Target: the DNA binding domain of an excisionase family protein from Lactobacillales.

Target sequence: MYYTVQQTAENLEIELGYLMHLIQTKQVKTVEVDGEVLLNSAQFDFFLKQRERLLEEYQKYLDEPIPEDIDIKDED

Starting nanobody (VHH), numbered sequentially along the chain: QVQLVESGGGSAQPGGSLRLSCAVSGSGIIPFRMGWFRQAPGKQRELVARIFSYNGSTNYADSVKGRFTISRDNGWNTVYLQSNSLKPEDSAVYYCNVLALSLYSDESYDYWGQGTQVTVSS

All structures and binding changes here are computed predictions, and none has been confirmed by measurement.

## Variant 1

When introduced into the starting binder, F52G+L101M+S102E has essentially no predicted effect on binding. Removing the ring at CDR2 position 52 gives up a contact with target Tyr58. In CDR3, Met101 covers the same target residues as leucine (Phe47, Gln50, Arg51, Leu54), and Glu102 adds a backbone hydrogen bond to target Gln50. The pose shifts, and these changes may offset each other. The starting design remains the reference.

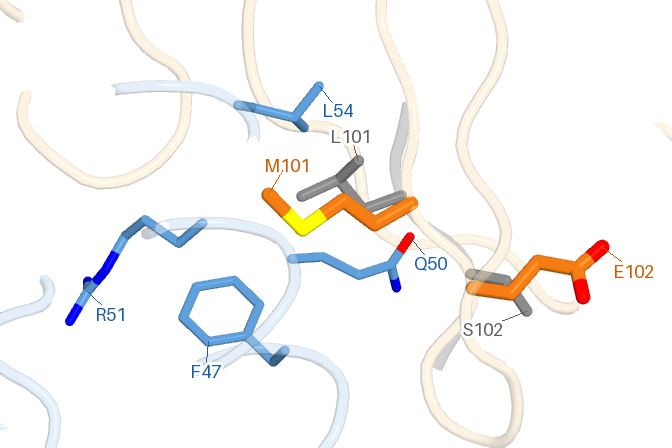
L101M and S102E by target Phe47, Gln50, Arg51 and Leu54, with old side chains gray, new ones orange and target residues blue. Only one of the repeated predictions is pictured each time, with dashes for its possible hydrogen bonds; the description keeps to bonds found in a majority of the models.

## Variant 2

The G28S+Y54W variant gains a great deal of predicted affinity. In CDR2, Tyr54 rests against target Leu55. With the binder repositioned, Trp54 instead lies against target Ile14, Tyr18, Phe47, Arg51 and Leu54, and forms a backbone-to-backbone hydrogen bond with target Glu15. In CDR1, Ser28 hydrogen-bonds to target Gln27, as the glycine backbone did.

A broad indole suits this largely hydrophobic patch and is the likelier contributor, though the two substitutions are not separated. Both carry forward into the new reference.

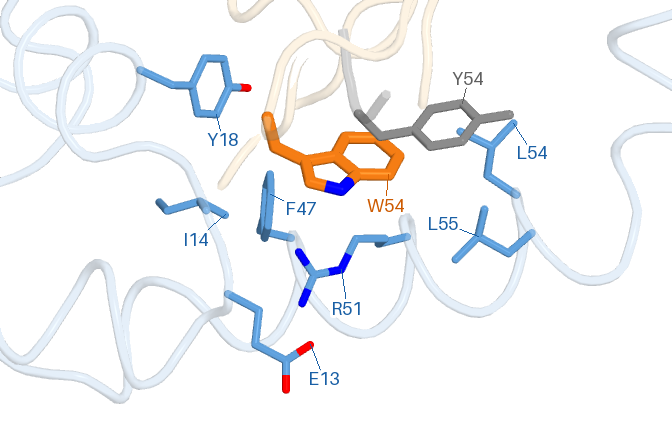
Y54W among target Ile14, Tyr18, Phe47, Arg51, Leu54 and Leu55.

## Variant 3

Compared with the reference, the binder carrying P31A+L99I shows little change in predicted affinity. CDR1 position 31 keeps its hydrogen bond to target Tyr18, which uses the backbone and so need not depend on proline. In the shifted pose, CDR3 position 99 trades target Leu54 for Tyr58, one greasy contact for another. Neither substitution is kept.

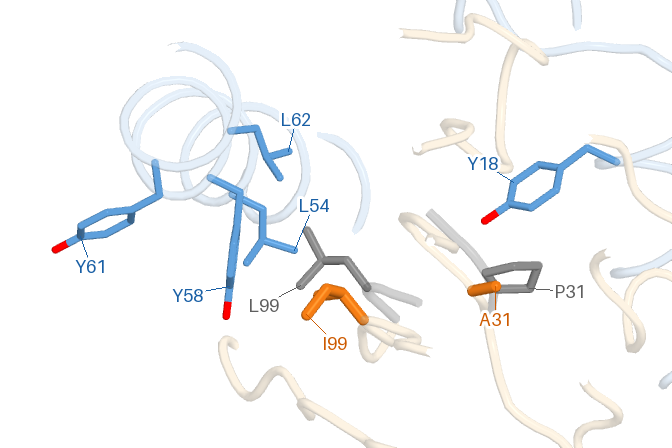
L99I and P31A with target Tyr18, Leu54 and Tyr58.

## Variant 4

Introducing S53V+S105N is predicted to impair binding severely. Val53 in CDR2 still meets target Tyr18, and Asn105 in CDR3 is peripheral, like the serine it replaces. The pose moves, taking binder Phe32 off target Phe47 and Gln50. A branched side chain might fit poorly next to binder Trp54, but the contacts do not explain so large an effect. The reference stands.

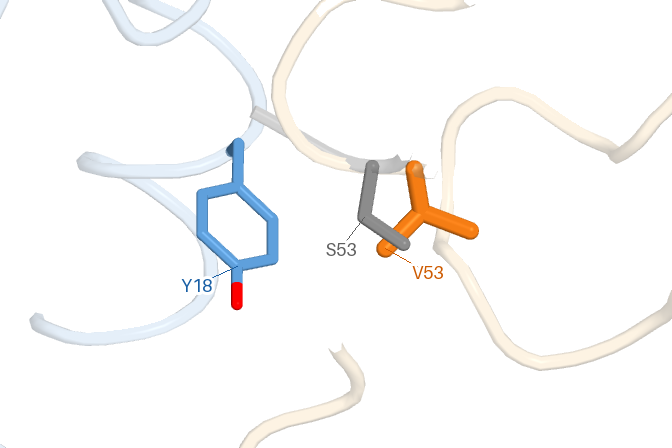
S53V beside target Tyr18.

## Variant 5

The R33I+W54N+N55R variant loses much of its predicted affinity and is dropped. No reliable pose emerges, so its contacts are unknown. In the reference, binder Arg33 has no stable contact and Asn55 only grazes target Glu15, whereas Trp54 is extensively engaged. Replacing that indole with a small polar amide is the most plausible cause.

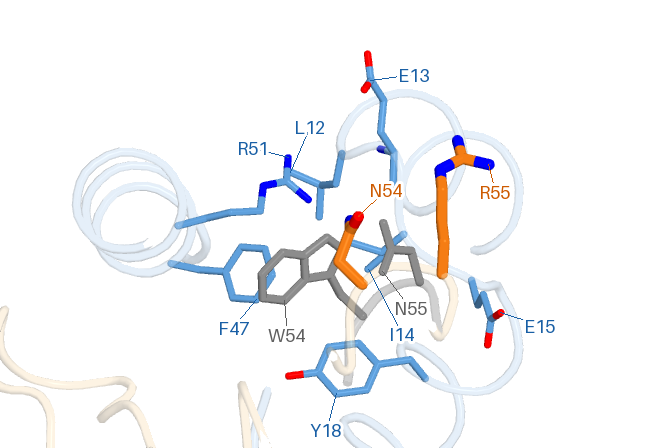
W54N and N55R laid onto the reference pose, near target Ile14, Glu15, Tyr18, Phe47 and Arg51.

## Variant 6

Relative to the reference, G56L+Y104I brings a large loss of computed affinity. Leu56 in CDR2 lacks even the glycine's faint contact with target Glu15, and CDR3 position 104 stays marginal. As the pose shifts, binder Ile30 leaves target Leu22 and Gln27, and binder Pro31 loses its bond to target Tyr18. Glycine may permit a loop shape that leucine disfavors, though that is only an inference. The pair is discarded.

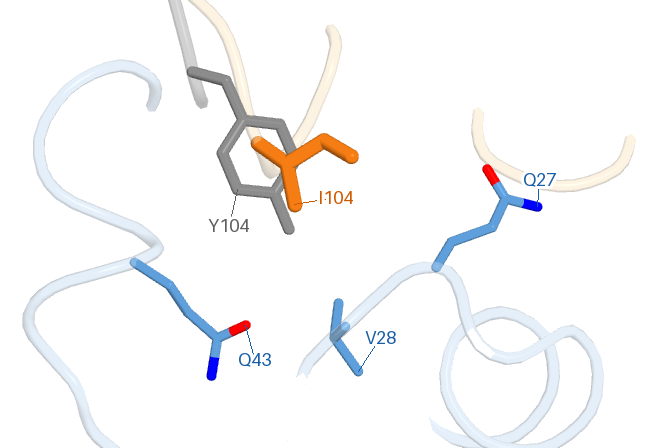
Y104I near target Gln27, Val28 and Gln43, with the old binder laid onto the new pose.

## Variant 7

In this binder, F32Y+E107P sharply weakens predicted binding, and the complex cannot be modelled with confidence. In the reference, Phe32 of CDR1 sits against target Phe47, Gln50, Arg51 and Leu54, while the backbone of Glu107 in CDR3 bonds to target Gln50. An added hydroxyl could be awkward in the first site, and proline, which is rigid and lacks an amide hydrogen, could disrupt the second. Neither is retained.

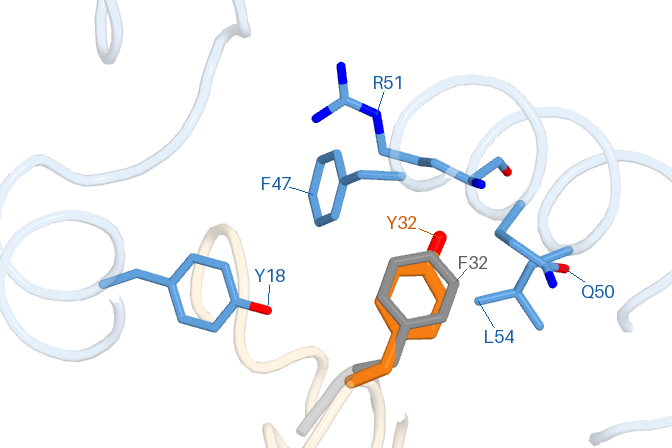
F32Y laid onto the reference pose, among target Tyr18, Phe47, Gln50, Arg51 and Leu54.

## Variant 8

The W54Y+S108D variant is predicted to lose affinity. Binder Tyr54 keeps target Ile14, Tyr18 and Arg51 and the backbone bond to Glu15, but in the altered pose it misses Phe47 and Leu54. Asp108 in CDR3 reaches target Leu54 while bringing its negative charge close to target Glu57. Both the smaller ring and the repulsion could contribute, and the reference is unchanged.

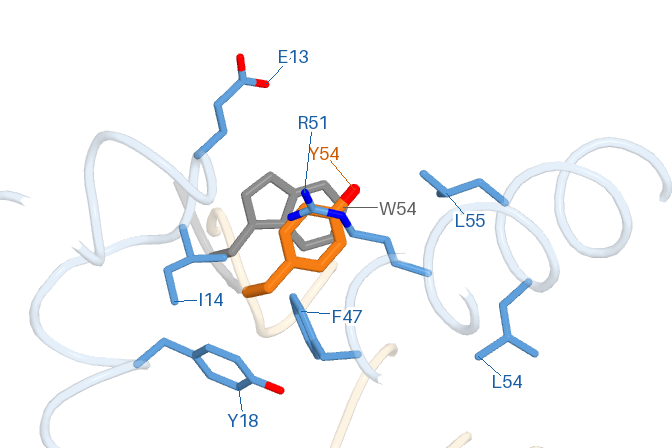
W54Y among target Ile14, Tyr18, Phe47, Arg51 and Leu54.

## Variant 9

Against the reference, the binder carrying R50L+F52Y+S105F shows a gain in predicted affinity. In CDR2, Leu50 takes over arginine's contact with target Tyr58, offering the ring an uncharged partner. Tyr52 keeps target Leu54 and adds Leu55. In CDR3, Phe105 makes a backbone hydrogen bond to target Gln50, while binder Asp106 loses its own, and binder Arg33 now meets target Leu54.

Better coverage of the target's hydrophobic helix face is a reasonable explanation, but no single substitution can take the credit. All three enter the new reference.

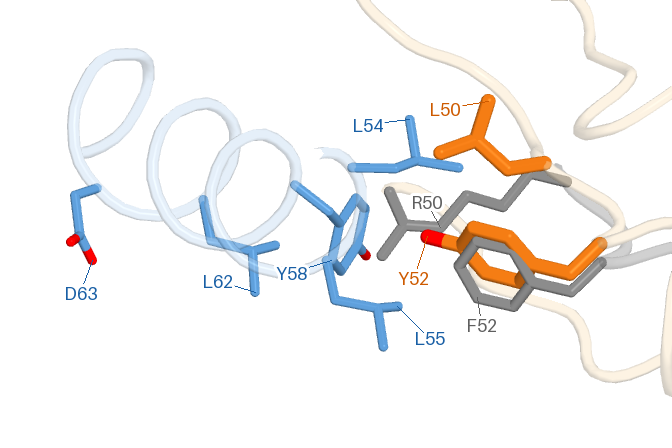
F52Y and R50L facing target Leu54, Leu55 and Tyr58.

## Variant 10

Adding I29F+F105S impairs modelled binding. CDR1 position 29 only brushes target Gln27 with either side chain. Restoring Ser105 loses that position's backbone bond to target Gln50, and binder Phe32 slips off target Phe47 and Gln50. Phe105 may therefore help shape CDR3, although I29F confounds the comparison. The reference stays.

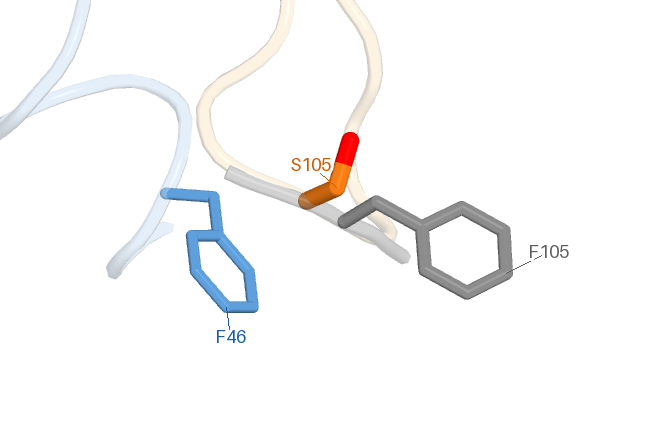
F105S near target Phe46.

## Variant 11

The F32W+Y104W+E107F variant suffers a steep fall in predicted affinity. Binder Trp32 touches the same target residues as phenylalanine, so its extra bulk finds no new partner. Binder Trp104 settles against target Lys29, but Phe107 lacks the glutamate's backbone bond to target Gln50, and binder Trp54 loses target Leu55. Crowding at position 32 and the missing bond are both candidate causes. The set is not adopted.

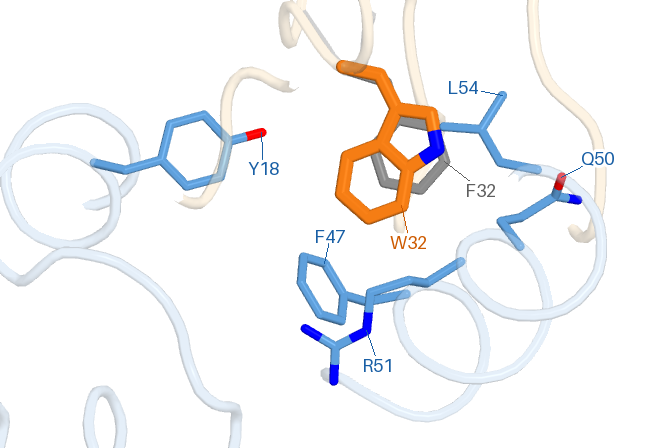
F32W among target Tyr18, Phe47, Gln50, Arg51 and Leu54.

## Variant 12

In comparison with the reference, I29F+W54F+F105S produces a large loss of predicted affinity. It differs from variant 10 only by W54F and falls further, which points to the tryptophan itself. Binder Phe54 preserves the backbone bond to target Glu15 and most of the packing, but no longer reaches target Leu54. A single ring apparently fills the site less well than an indole. Nothing carries forward.

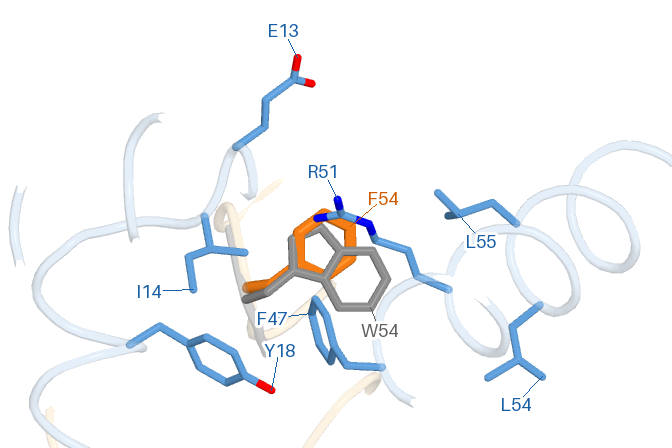
W54F among target Ile14, Tyr18, Phe47, Arg51, Leu54 and Leu55.

## Variant 13

When placed in the reference, I30L+L103I is predicted to impair binding. Leu30 in CDR1 retains target Leu22 and Gln27 and adds Tyr18, while Ile103 in CDR3 goes from glancing contacts to resting against target Val28 and Phe44. These contacts do not account for the result, and a wider footprint need not mean a better fit. The pair is set aside.

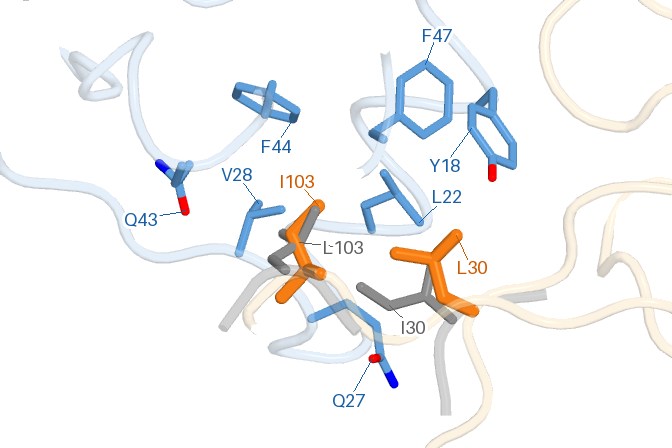
L103I and I30L with target Tyr18, Leu22, Gln27, Val28 and Phe44.

## Variant 14

The I29F+R33I+S108D variant loses computed affinity and is not kept. Binder position 29 remains marginal, position 33 moves from target Leu54 to Tyr58, and Asp108 forms a salt bridge with target Arg53. Meanwhile, binder Tyr52 and Trp54 both lose target Leu54. The new ion pair seems unable to make up for that lost hydrophobic packing.

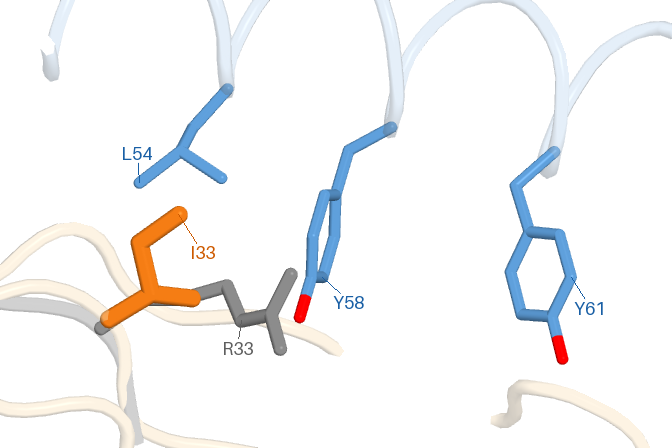
R33I by target Leu54, Tyr58 and Tyr61.

## Variant 15

Next to the reference, the binder with P31Q+L101Y+S102Q has much lower predicted affinity. Binder Gln31 retains the backbone bond to target Tyr18. However, Tyr101 gives up leucine's contact with target Phe47 and only skims Phe46, and binder Gln102 finds no lasting partner. The pose also shifts. Tyrosine may be too bulky for position 101, though it is not tested alone. The reference holds.

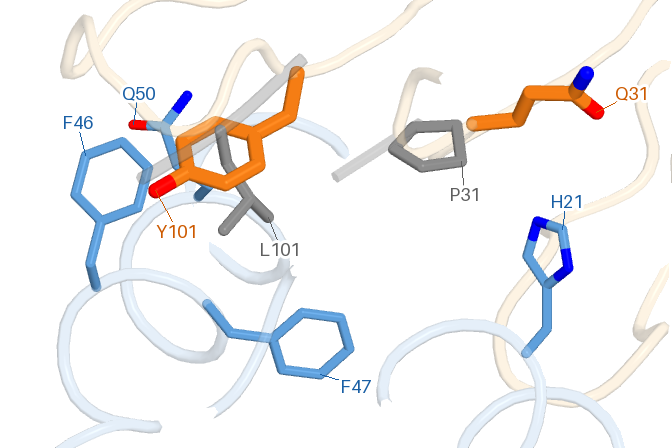
L101Y and P31Q with target His21, Phe46, Phe47 and Gln50.

## Variant 16

Introducing R33I+E107D+S108D greatly impairs predicted binding. As in variant 14, binder Ile33 meets target Tyr58, Asp108 pairs with target Arg53, and binder Tyr52 and Trp54 lose target Leu54. Here Trp54 also loses target Phe47, and the shorter Asp107 fails to keep the backbone bond to target Gln50. Those further losses may explain the deeper drop. The variant is discarded.

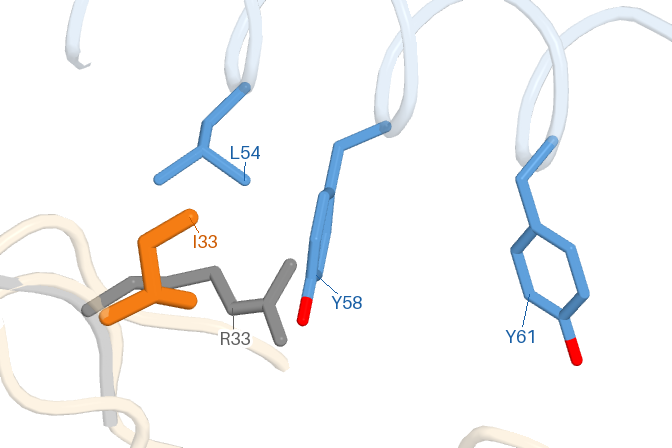
R33I alongside target Leu54, Tyr58 and Tyr61.

## Variant 17

The I30Q+L101Q+E107Y variant is expected to lose affinity. Binder Gln30 keeps target Leu22 and Gln27 and hydrogen-bonds to His21, while binder Gln101 trades packing against target Phe47 for a hydrogen bond to Gln50. Binder Tyr107 preserves the backbone bond to target Gln50, but Pro31 loses its bond to target Tyr18. Amides must shed water to form such bonds, which may make them a poor exchange for aliphatic side chains. None is retained.

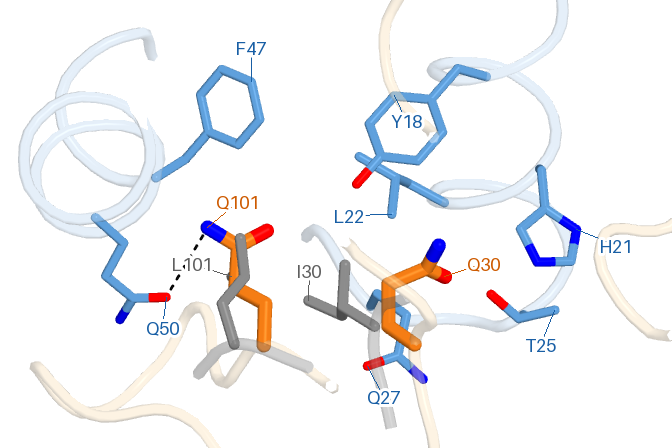
I30Q and L101Q with target His21, Leu22, Gln27, Phe47 and Gln50.

## Variant 18

Compared with the reference, I30Y+F32Q causes a large loss of modelled affinity. Binder Tyr30 keeps target Leu22 but exchanges Gln27 for Tyr18. Binder Gln32 hydrogen-bonds to the backbone of target Phe47 and loses Arg51. Binder Tyr52 and Trp54 come off target Leu54, and framework Arg72 loses its salt bridge to target Glu15, though binder Arg33 gains one to target Glu57. A polar residue at position 32 may unsettle the hydrophobic center. The reference remains.

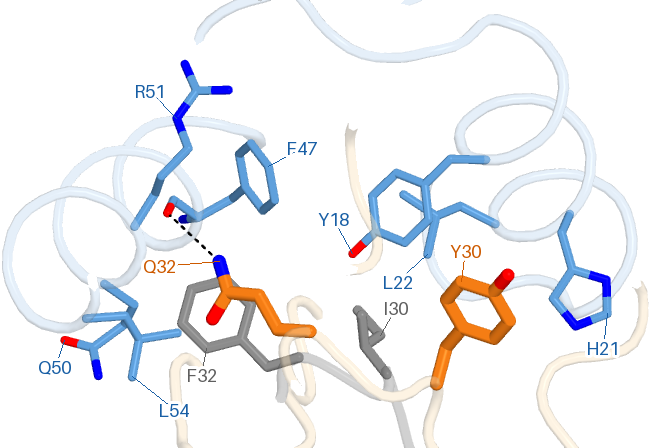
F32Q and I30Y with target Tyr18, Leu22, Phe47, Gln50, Arg51 and Leu54.

## Variant 19

In the reference binder, F32I+D106R has no appreciable effect on predicted binding. Binder Ile32 loses target Gln50 and Arg51 but holds the hydrophobic partners, Phe47 and Leu54. Arg106 in CDR3 stays against target Phe46 while forfeiting aspartate's salt bridges to target Lys49 and Arg53. Those bridges appear dispensable here, although new contacts, including a backbone bond from binder Leu103 to target Gln27, may compensate. The reference is kept.

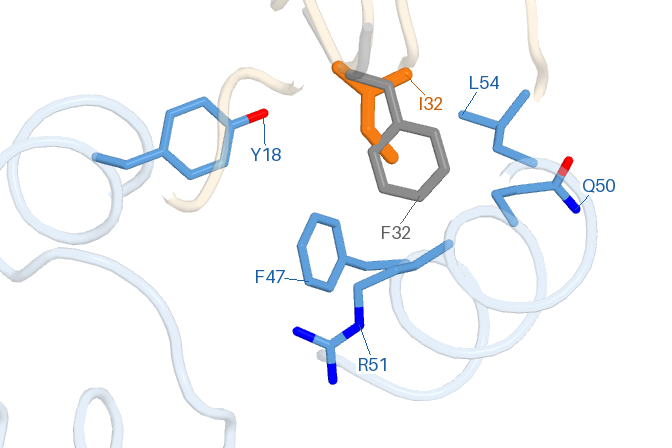
F32I among target Tyr18, Phe47, Gln50, Arg51 and Leu54.

## The resulting design

The best design overall is variant 9, which carries G28S+R50L+F52Y+Y54W+S105F. It is predicted to bind far better than the starting nanobody, with moderate confidence in the modelled interface.

Final sequence: QVQLVESGGGSAQPGGSLRLSCAVSGSSIIPFRMGWFRQAPGKQRELVALIYSWNGSTNYADSVKGRFTISRDNGWNTVYLQSNSLKPEDSAVYYCNVLALSLYFDESYDYWGQGTQVTVSS

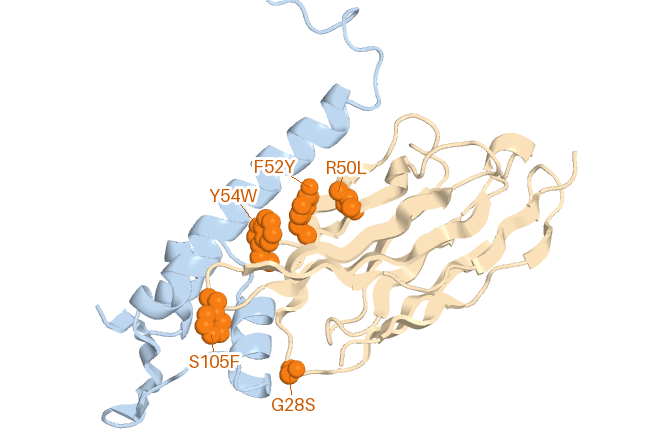
The whole final complex, with the target pale blue, the binder pale orange and side chains that differ from the start as orange spheres.

## What the predictions favor

The predictions favor close hydrophobic coverage of target Tyr18, Phe47, Leu54, Leu55 and Tyr58. Tryptophan at binder position 54 has the best support, since every variant replacing it with Tyr, Phe or Asn is predicted to bind less well. Position 32 seems to need a medium-sized nonpolar side chain: Phe or Ile is accommodated, whereas Tyr, Trp and Gln appear only in variants with large predicted losses.

Around that center, the preferred binder has Leu50 against target Tyr58, Tyr52 against target Leu54 and Leu55, Ile30 against target Leu22, and Leu101 against target Phe47. It also keeps backbone hydrogen bonds from binder position 31 to target Tyr18, from 54 to target Glu15, and from 105 and 107 to target Gln50.

Most of these preferences are inferred from combined substitutions. With that caution, the predictions argue against polar replacements for the nonpolar contact residues, extra bulk at binder positions 32 and 101, changes to the small binder residues Ser53 and Gly56, and new salt bridges that come at the expense of packing around target Phe47 and Leu54.